# Editing a minibinder against 2-iminobutanoate/2-iminopropanoate deaminase

The target was a metazoan 2-iminobutanoate/2-iminopropanoate deaminase.

Target sequence: MSSLIRRVISTAKAPGAIGPYSQAVLVDRTIYISGQIGMDPSSGQLVSGGVAEEAKQALKNMGEILKAAGCDFTNVVKTTVLLADINDFNTVNEIYKQYFKSNFPARAAYQVAALPKGSRIEIEAVAIQGPLTTASL

Starting binder: GDPLDDRVKATFRFAGLTVRLSLRKARNFFRVTQRDRREARRALAADPGNEHARSSVRFYTALLAELRAHIAQLERQKVLQ

Co-folded model of the target and the binder:
């Protein structure tokens, strides 16, 4: 049985990995995307404007990583949403729905003790590279 | 407020969210969700074709119902302390 190929996915249009992790890893057709926070990749700083702006930037960063893998949000099959405060869930969910419009990914959401750089939101994802056909049944 | 409101808690699950919510946090999340539903209702009234607002009103209505049940459960639990 032949081995699977591991490929690191990386783009300068999302925050660079500054530790023992990759922006994303592709094995076979499955893309494991590291948690994204509302950091502007050019400045290295959290965007201002609160959790809504952070959620938009986090999803923009995820979108750039997906694009580097030849994918878009329709290829995402699983997300995990981490919140600094449960009271931000509704705001984050409103933003999330602007990117995941149909065939919604499986999802878990949690409130955590703290997030990097004091961010309010972090989102990780699993995507499947290449065309997907959605079953009727 | 009442210090028991921070100690009485249970797991709340809704739409993929899993969180341990104390009575105090659940009441606050309920109040925040009521405000957000009012905003979504105003947006829908201003533009009945706004599908995001329509979806949000439905979602918040369901969330408020589940939060109400969670709070009631915790209030019963608090009385038994």
């Amino acid at each position: 049985m032949s081995s699977l190929i591991r490929r690191v996915i990386s783009t300068a249009k999302a925050p660079g990995a500054i530790g023992p992790y990759s922006q994303a890893v592709l094995v076979d057709r499955t893309i494991y995307i590291s948690g994204q926070i509302g950091m502007d990749p050019s400045s290295g700083q959290l965007v201002s404007g609160g959790v809504a702006e952070e959620a938009k930037q986090a999803l923009k960063n995820m979108g750039e990583i997906l694009k580097a893998a030849g994918c878009d949000f329709t290829n995402v099959v699983k997300t995990t949403v981490l919140l600094a405060d449960i009271n931000d869930f509704n705001t984050v969910n409103e933003i999330y729905k602007q990117y995941f419009k149909s065939n919604f990914p499986a999802r878990a959401a949690y409130q955590v003790a703290a997030l990097p750089k004091g961010s309010r939101i972090e989102i990780e994802a699993v995507a499947i590279q290449g065309p997907l056909t959605t079953a009727s049944l | 407020g009442d210090p028991l409101d921070d100690r009485v808690k249970a797991t709340f699950r809704f739409a993929g969210l899993t969180v341990r919510l104390s009575l105090r946090k659940a009441r606050n999340f309920f109040r925040v969700t009521q405000r957000d539903r009012r905003e979504a209702r105003r947006a829908l009234a201003a533009d009945p074709g706004n599908e995001h607002a329509r979806s949000s009103v439905r979602f918040y209505t369901a969330l408020l119902a589940e939060l109400r049940a969670h709070i009631a459960q915790l209030e019963r639990q608090k009385v038994l302390q």

All structures and outcomes here come from computed predictions, not from measurement.

## The strand pairing and the third helix

Trial 1, Thr18Phe/Tyr60Asn: predicted binding was greatly weakened relative to the baseline, the starting design. Thr18, in the binder's second strand, had shared a backbone hydrogen bond with target Ala109 and rested against Tyr110. Tyr60, in its third helix, had lain against target Asn90 and hydrogen-bonded to Glu94. The variant could not be docked reliably, and neither edit could be singled out.

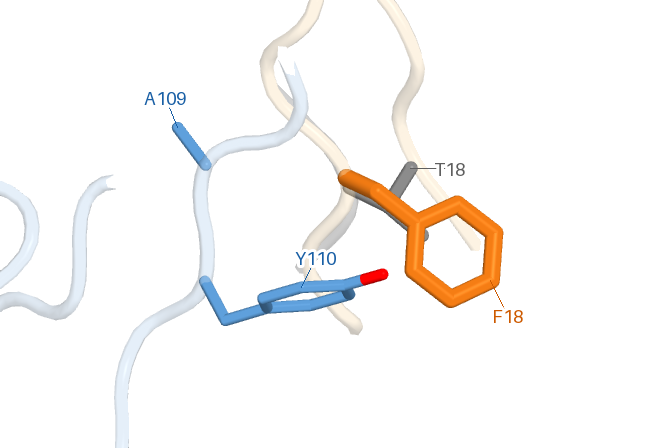
Thr18Phe by target Ala109 and Tyr110, with the old side chain gray, the new one orange and target residues blue. In every panel, a dashed line is a polar contact in that particular model; the discussion ignores those that don't recur across predictions.

In trial 2, His52Ser/His70Phe, predicted binding improved, and the pair became the baseline. His52 had only grazed target Glu94, Lys97 and Gln98, whereas serine hydrogen-bonded to Lys97 through both backbone and side chain. Binder position 70 made no lasting contact either way, so the serine was the likelier cause.

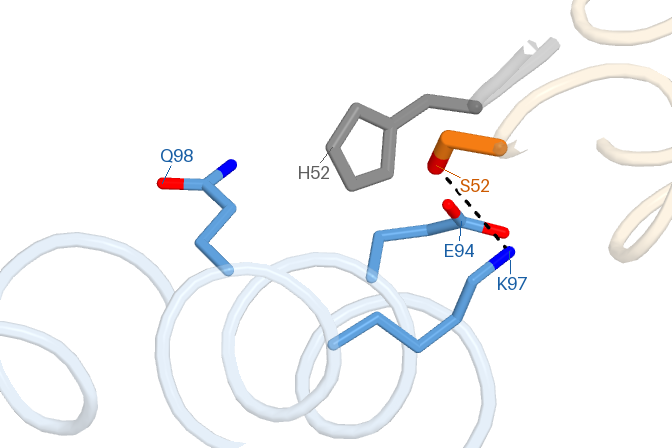
His52Ser with target Glu94, Lys97 and Gln98.

Carrying Asp36Ser/Ser52Gln in trial 3, the binder was predicted to attach more firmly, and both edits were kept. Ser36, in the second helix, preserved aspartate's hydrogen bond to target Asn90 and also nestled against it. Gln52 retained the backbone bond to target Lys97 and bonded to that lysine's own backbone, perhaps helped by its longer reach. Binder Tyr60 also gained a bond to the backbone of Asn90.

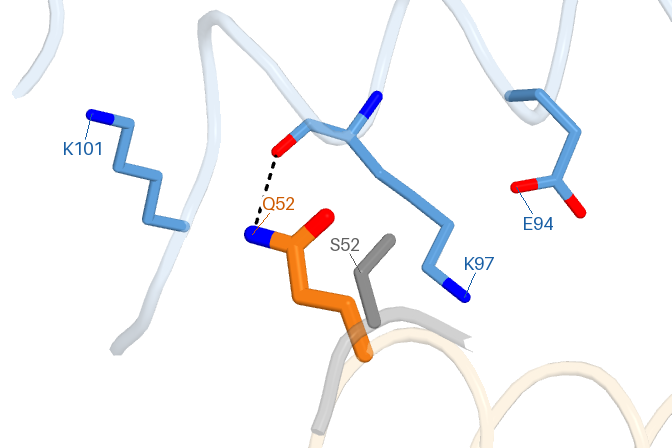
Ser52Gln with target Glu94, Lys97 and Lys101.

## The helical face from Ile86 to Lys97

Leu21Ser/Val32Leu, in trial 4, was expected to weaken binding severely. Binder Leu21 had leaned on target Ile86 from the second strand, and Val32 on Asn87 from the second helix. No trustworthy complex emerged. Serine may have removed useful hydrophobic surface, or leucine may have crowded a close fit.

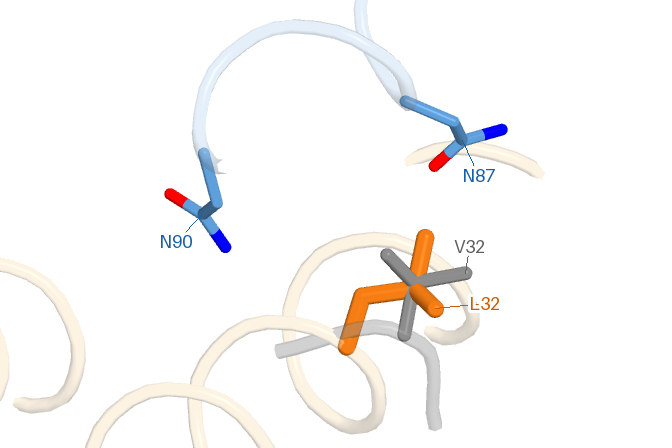
Val32Leu beside target Asn87 and Asn90.

Predicted affinity after trial 5, Ser56Tyr/Phe59Leu, was sharply reduced. In the third helix, Ser56 had hydrogen-bonded to target Glu94 and Lys97, while Phe59 had sat against Phe89. The variant's placement was uncertain, but a bulky ring replacing a compact hydroxyl and the loss of an aromatic contact were both plausible causes.

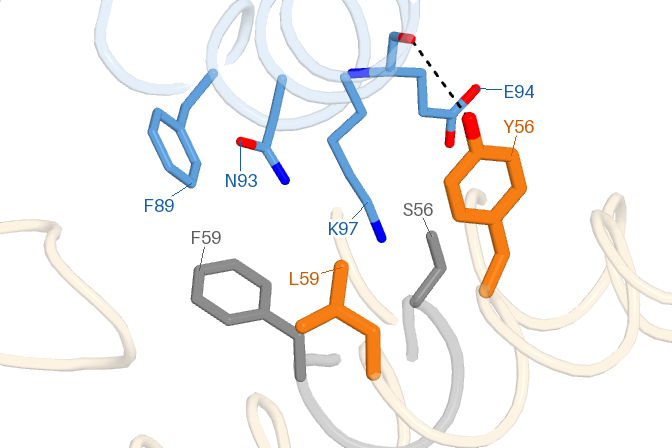
Ser56Tyr and Phe59Leu with target Phe89, Asn93, Glu94 and Lys97.

## The margin near Gln111

For trial 6, Lys25Gln/Glu66Ala, the predicted call was improved binding, and the baseline took both edits. Binder Lys25 had brushed target Gln111, but glutamine made no persistent contact, nor did either residue at binder position 66. The contacts did not explain the gain.

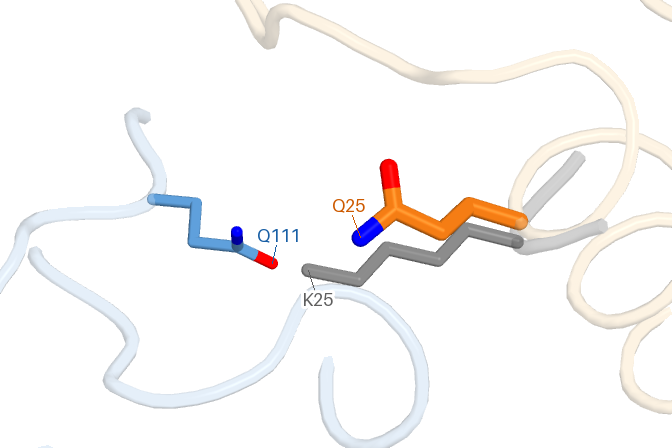
Lys25Gln near target Gln111.

## The Ile86 and Phe89 patch

In trial 7, Phe29Ile/Ser55Ile, modelled binding deteriorated badly. Phe29, in the second helix, had covered target Ile86 and Phe89, while Ser55 in the third only skimmed Lys97. No dependable binding arrangement was found. A shorter, branched isoleucine may have been unable to span the patch, though the other edit could have contributed.

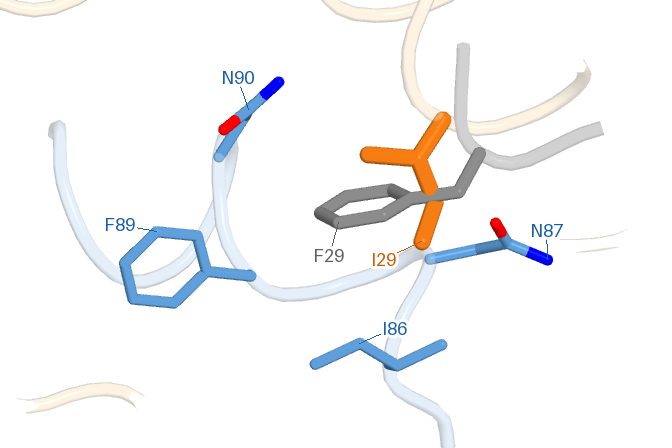
Phe29Ile with target Ile86, Asn87, Phe89 and Asn90.

With Phe29Gln alone in trial 8, the binder was expected to hold much less firmly. Glutamine made only glancing contact with target Ile86, Asn87 and Asn90, and none with Phe89. Binder Phe59 picked up target Asn93, but Val32 lost Asn87 and Gln52 lost its backbone bond to Lys97. The ring apparently both covered the hydrophobic patch and steadied contacts elsewhere.

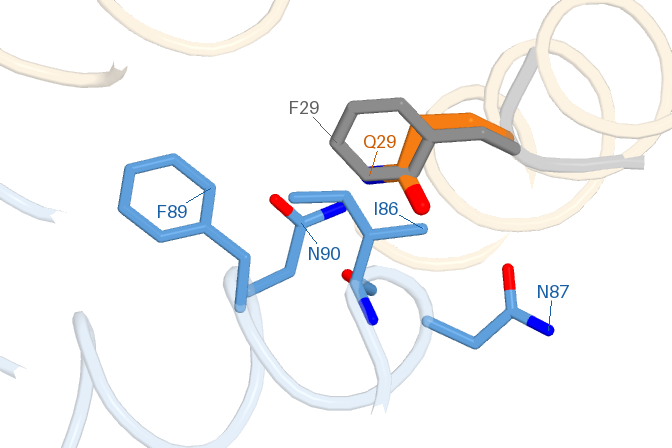
Phe29Gln with target Ile86, Asn87, Phe89 and Asn90.

## The strand edge and the area around Lys97

Trial 9, Gly16Phe/Ser56Tyr, was predicted to weaken binding greatly. Gly16, in the loop before the binder's second strand, had paired its backbone with target Ala109. The complex could no longer be modelled reliably. Either ring might have been too bulky, and Ser56Tyr again removed the serine that bonded to target Glu94 and Lys97.

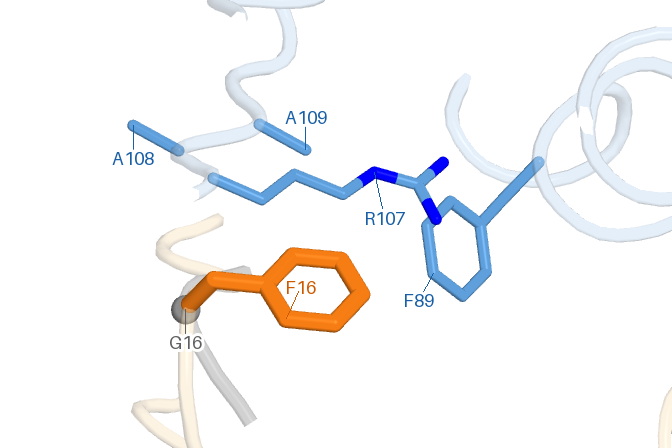
Gly16Phe with target Phe89, Arg107, Ala108 and Ala109.

Computed affinity after trial 10, Leu21Ser/Ser55Ala, fell steeply, and docking was again inconclusive. In this baseline, binder Leu21 only lightly met target Ile86, as Ser55 did Lys97, so contacts explained little. Leu21Ser had also featured in trial 4, hinting that leucine might support the binder's own fold.

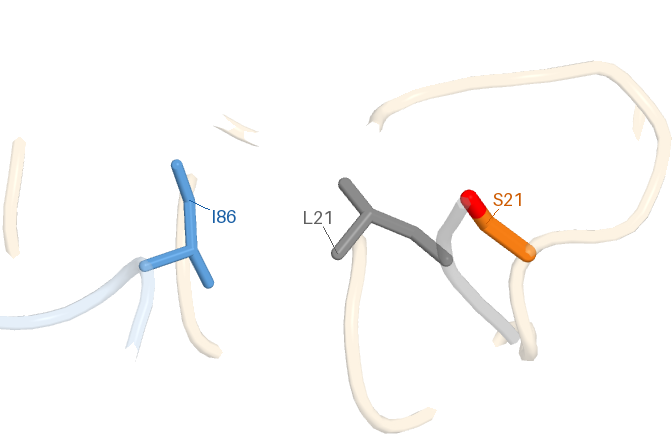
Leu21Ser near target Ile86, with the variant laid onto the earlier design's pose.

Trial 11, Gly16Asp/Gln52Leu: predicted binding was far weaker than the baseline's. Asp16 kept the backbone bond to target Ala109 and added a salt bridge to Arg107. Leu52 still lay along target Lys97 but lost glutamine's backbone hydrogen bond to it. That loss, or strain from replacing a flexible loop glycine, may have outweighed the new charge pair.

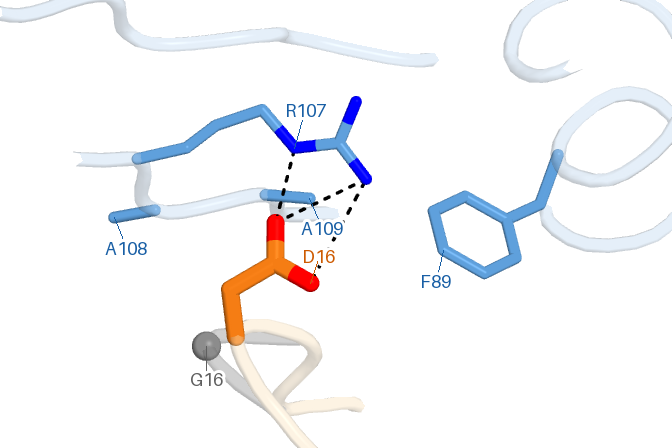
Gly16Asp with target Phe89, Arg107, Ala108 and Ala109.

## Around Asn90 and Glu94

In trial 12, Tyr60Gln, modelled binding improved, giving a new baseline. Tyrosine had pressed against target Asn90 and Glu94 and hydrogen-bonded to both, whereas glutamine scarcely reached them. Binder Ser36 also lost its bond to Asn90. The contacts did not account for the improvement, but the ring was evidently dispensable, which shifted suspicion in trial 1 toward Thr18Phe without clearing the shorter asparagine.

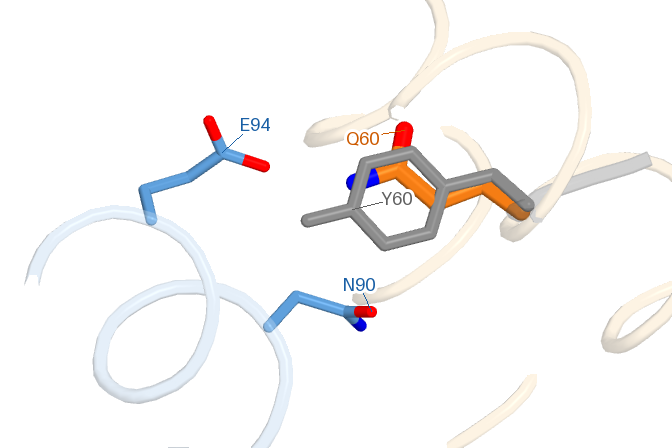
Tyr60Gln beside target Asn90 and Glu94.

## The hydrophobic patch and its borders

Carrying Asn28Gln/Phe29Leu in trial 13, the binder was predicted to attach far less firmly. Binder position 28 merely grazed target Asn87 before and after. Leu29 still met target Ile86 but no longer Phe89, suggesting that hydrophobicity without the ring's reach was insufficient.

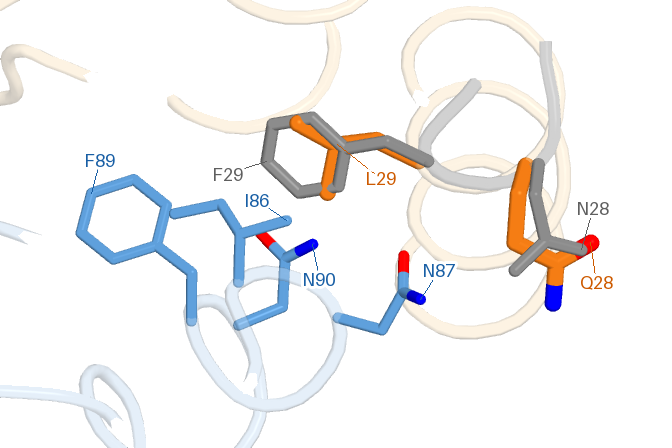
Phe29Leu and Asn28Gln with target Ile86, Asn87, Phe89 and Asn90.

Leu17Thr, in trial 14, was expected to weaken binding substantially. From the binder's second strand, leucine had touched target Ile86, Phe89 and Ala109. Threonine kept Phe89 and Ala109 but lost Ile86, probably leaving the patch underfilled and placing a hydroxyl in nonpolar surroundings.

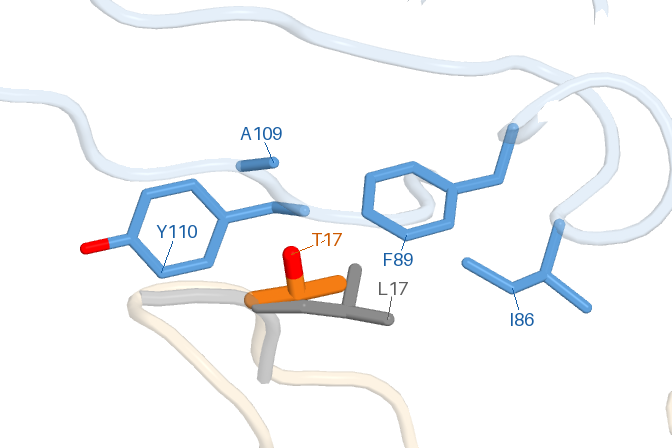
Leu17Thr with target Ile86, Phe89, Ala109 and Tyr110.

Predicted affinity after trial 15, Ser36Ala/Ser55Phe, was about the same, and the baseline stood. Ala36 rested on target Asn90 as serine had. Phe55 reached target Lys97 and Phe104, and binder Gln52 gained a hydrogen bond to Lys97. There was apparently room for a ring here, but the added contacts brought no net benefit.

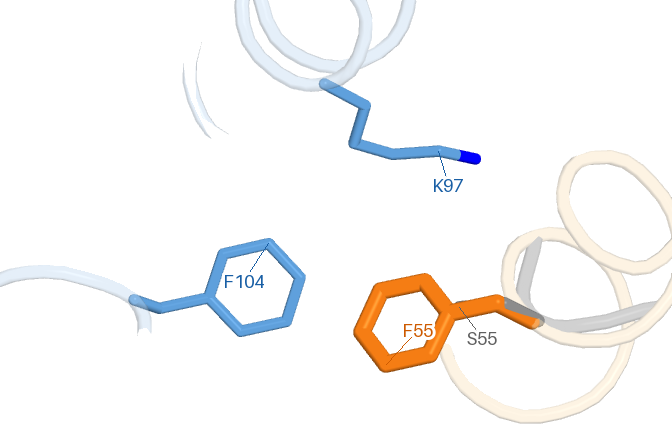
Ser55Phe against target Lys97 and Phe104.

For trial 16, Phe29Gln/Ser56Asp, the predicted call was much weaker binding, with the binder sitting differently. Gln29 kept target Ile86 and hydrogen-bonded to Asp85 and Gln111, but left Phe89. Asp56 bonded to target Asn90 instead of Glu94 and Lys97, possibly repelled by the glutamate. Binder Phe14, Leu17 and Thr33 found new partners, but Gly16 lost its backbone pairing, and Val19 and Val32 lost target Ile86 and Asn87, respectively. Phe29Gln had already been costly alone, so the aspartate's share was unclear.

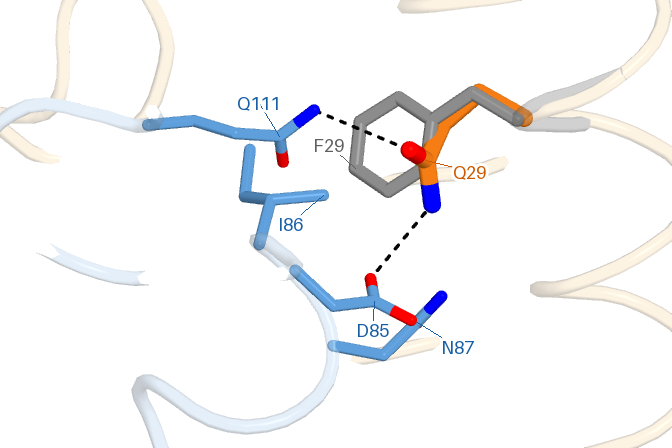
Phe29Gln with target Asp85, Ile86, Asn87 and Gln111, with the old binder laid onto the new pose.

In trial 17, Leu63Met/Ile71Leu, computed binding stayed essentially unchanged, and neither edit was kept. In the third helix, Met63 met target Phe89 as leucine had, while position 71 had no stable target contact either way. Both swaps conserved nonpolar character, which probably explained the tolerance.

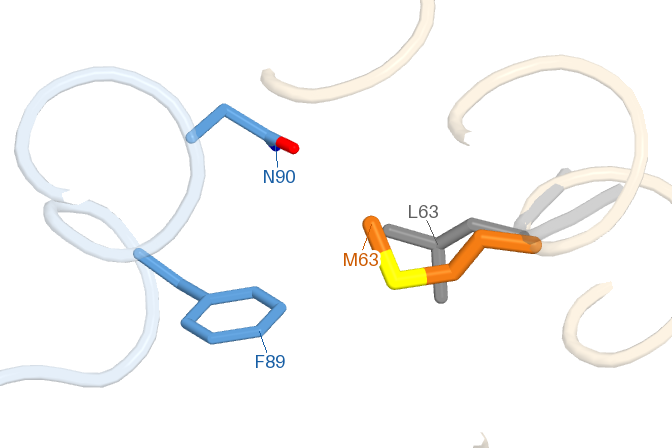
Leu63Met with target Phe89 and Asn90.

## The whole interface

The best design was the baseline from trial 12, carrying Lys25Gln/Asp36Ser/His52Gln/Tyr60Gln/Glu66Ala/His70Phe. It was predicted to bind far better than the start, with a confidently modelled interface.

Final binder: GDPLDDRVKATFRFAGLTVRLSLRQARNFFRVTQRSRREARRALAADPGNEQARSSVRFQTALLAALRAFIAQLERQKVLQ

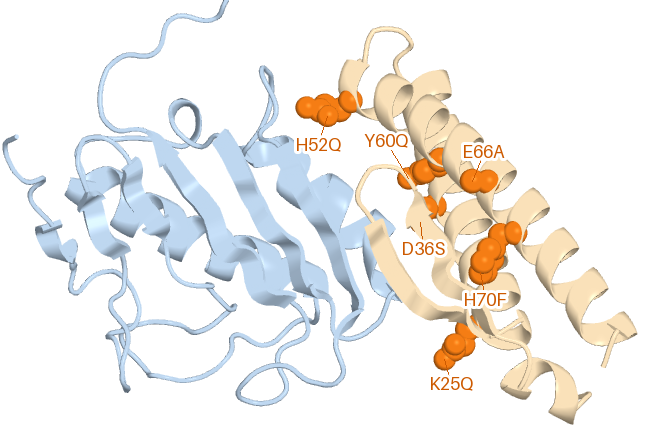
The final complex, with the target pale blue, the binder pale orange and side chains that differ from the start as orange spheres.

The predictions favored thorough hydrophobic coverage of target Ile86 and Phe89. Binder Phe29 and Leu17 had the clearest support, since a single polar replacement at either was very costly. Val19, Phe59 and a leucine or methionine at 63 completed the cover. Alongside, the backbones of binder Gly16 and Thr18 paired with target Ala109.

On the target's polar helical face, the predictions favored neutral, mostly compact binder side chains: Val32 against Asn87, Thr33 and a small residue at 36 against Asn90, Ser56 between Glu94 and Lys97, and Gln52 bonding to Lys97. Glutamine was preferred to tyrosine at binder position 60.

The predictions argued chiefly against shrinking binder Phe29 or Leu17 or making them polar. Replacing Gly16, Thr18, Leu21, Val32, Ser56 or Phe59 also looked risky, though each was changed only alongside another edit. An added salt bridge or aromatic contact at the margin was no guarantee of better predicted binding.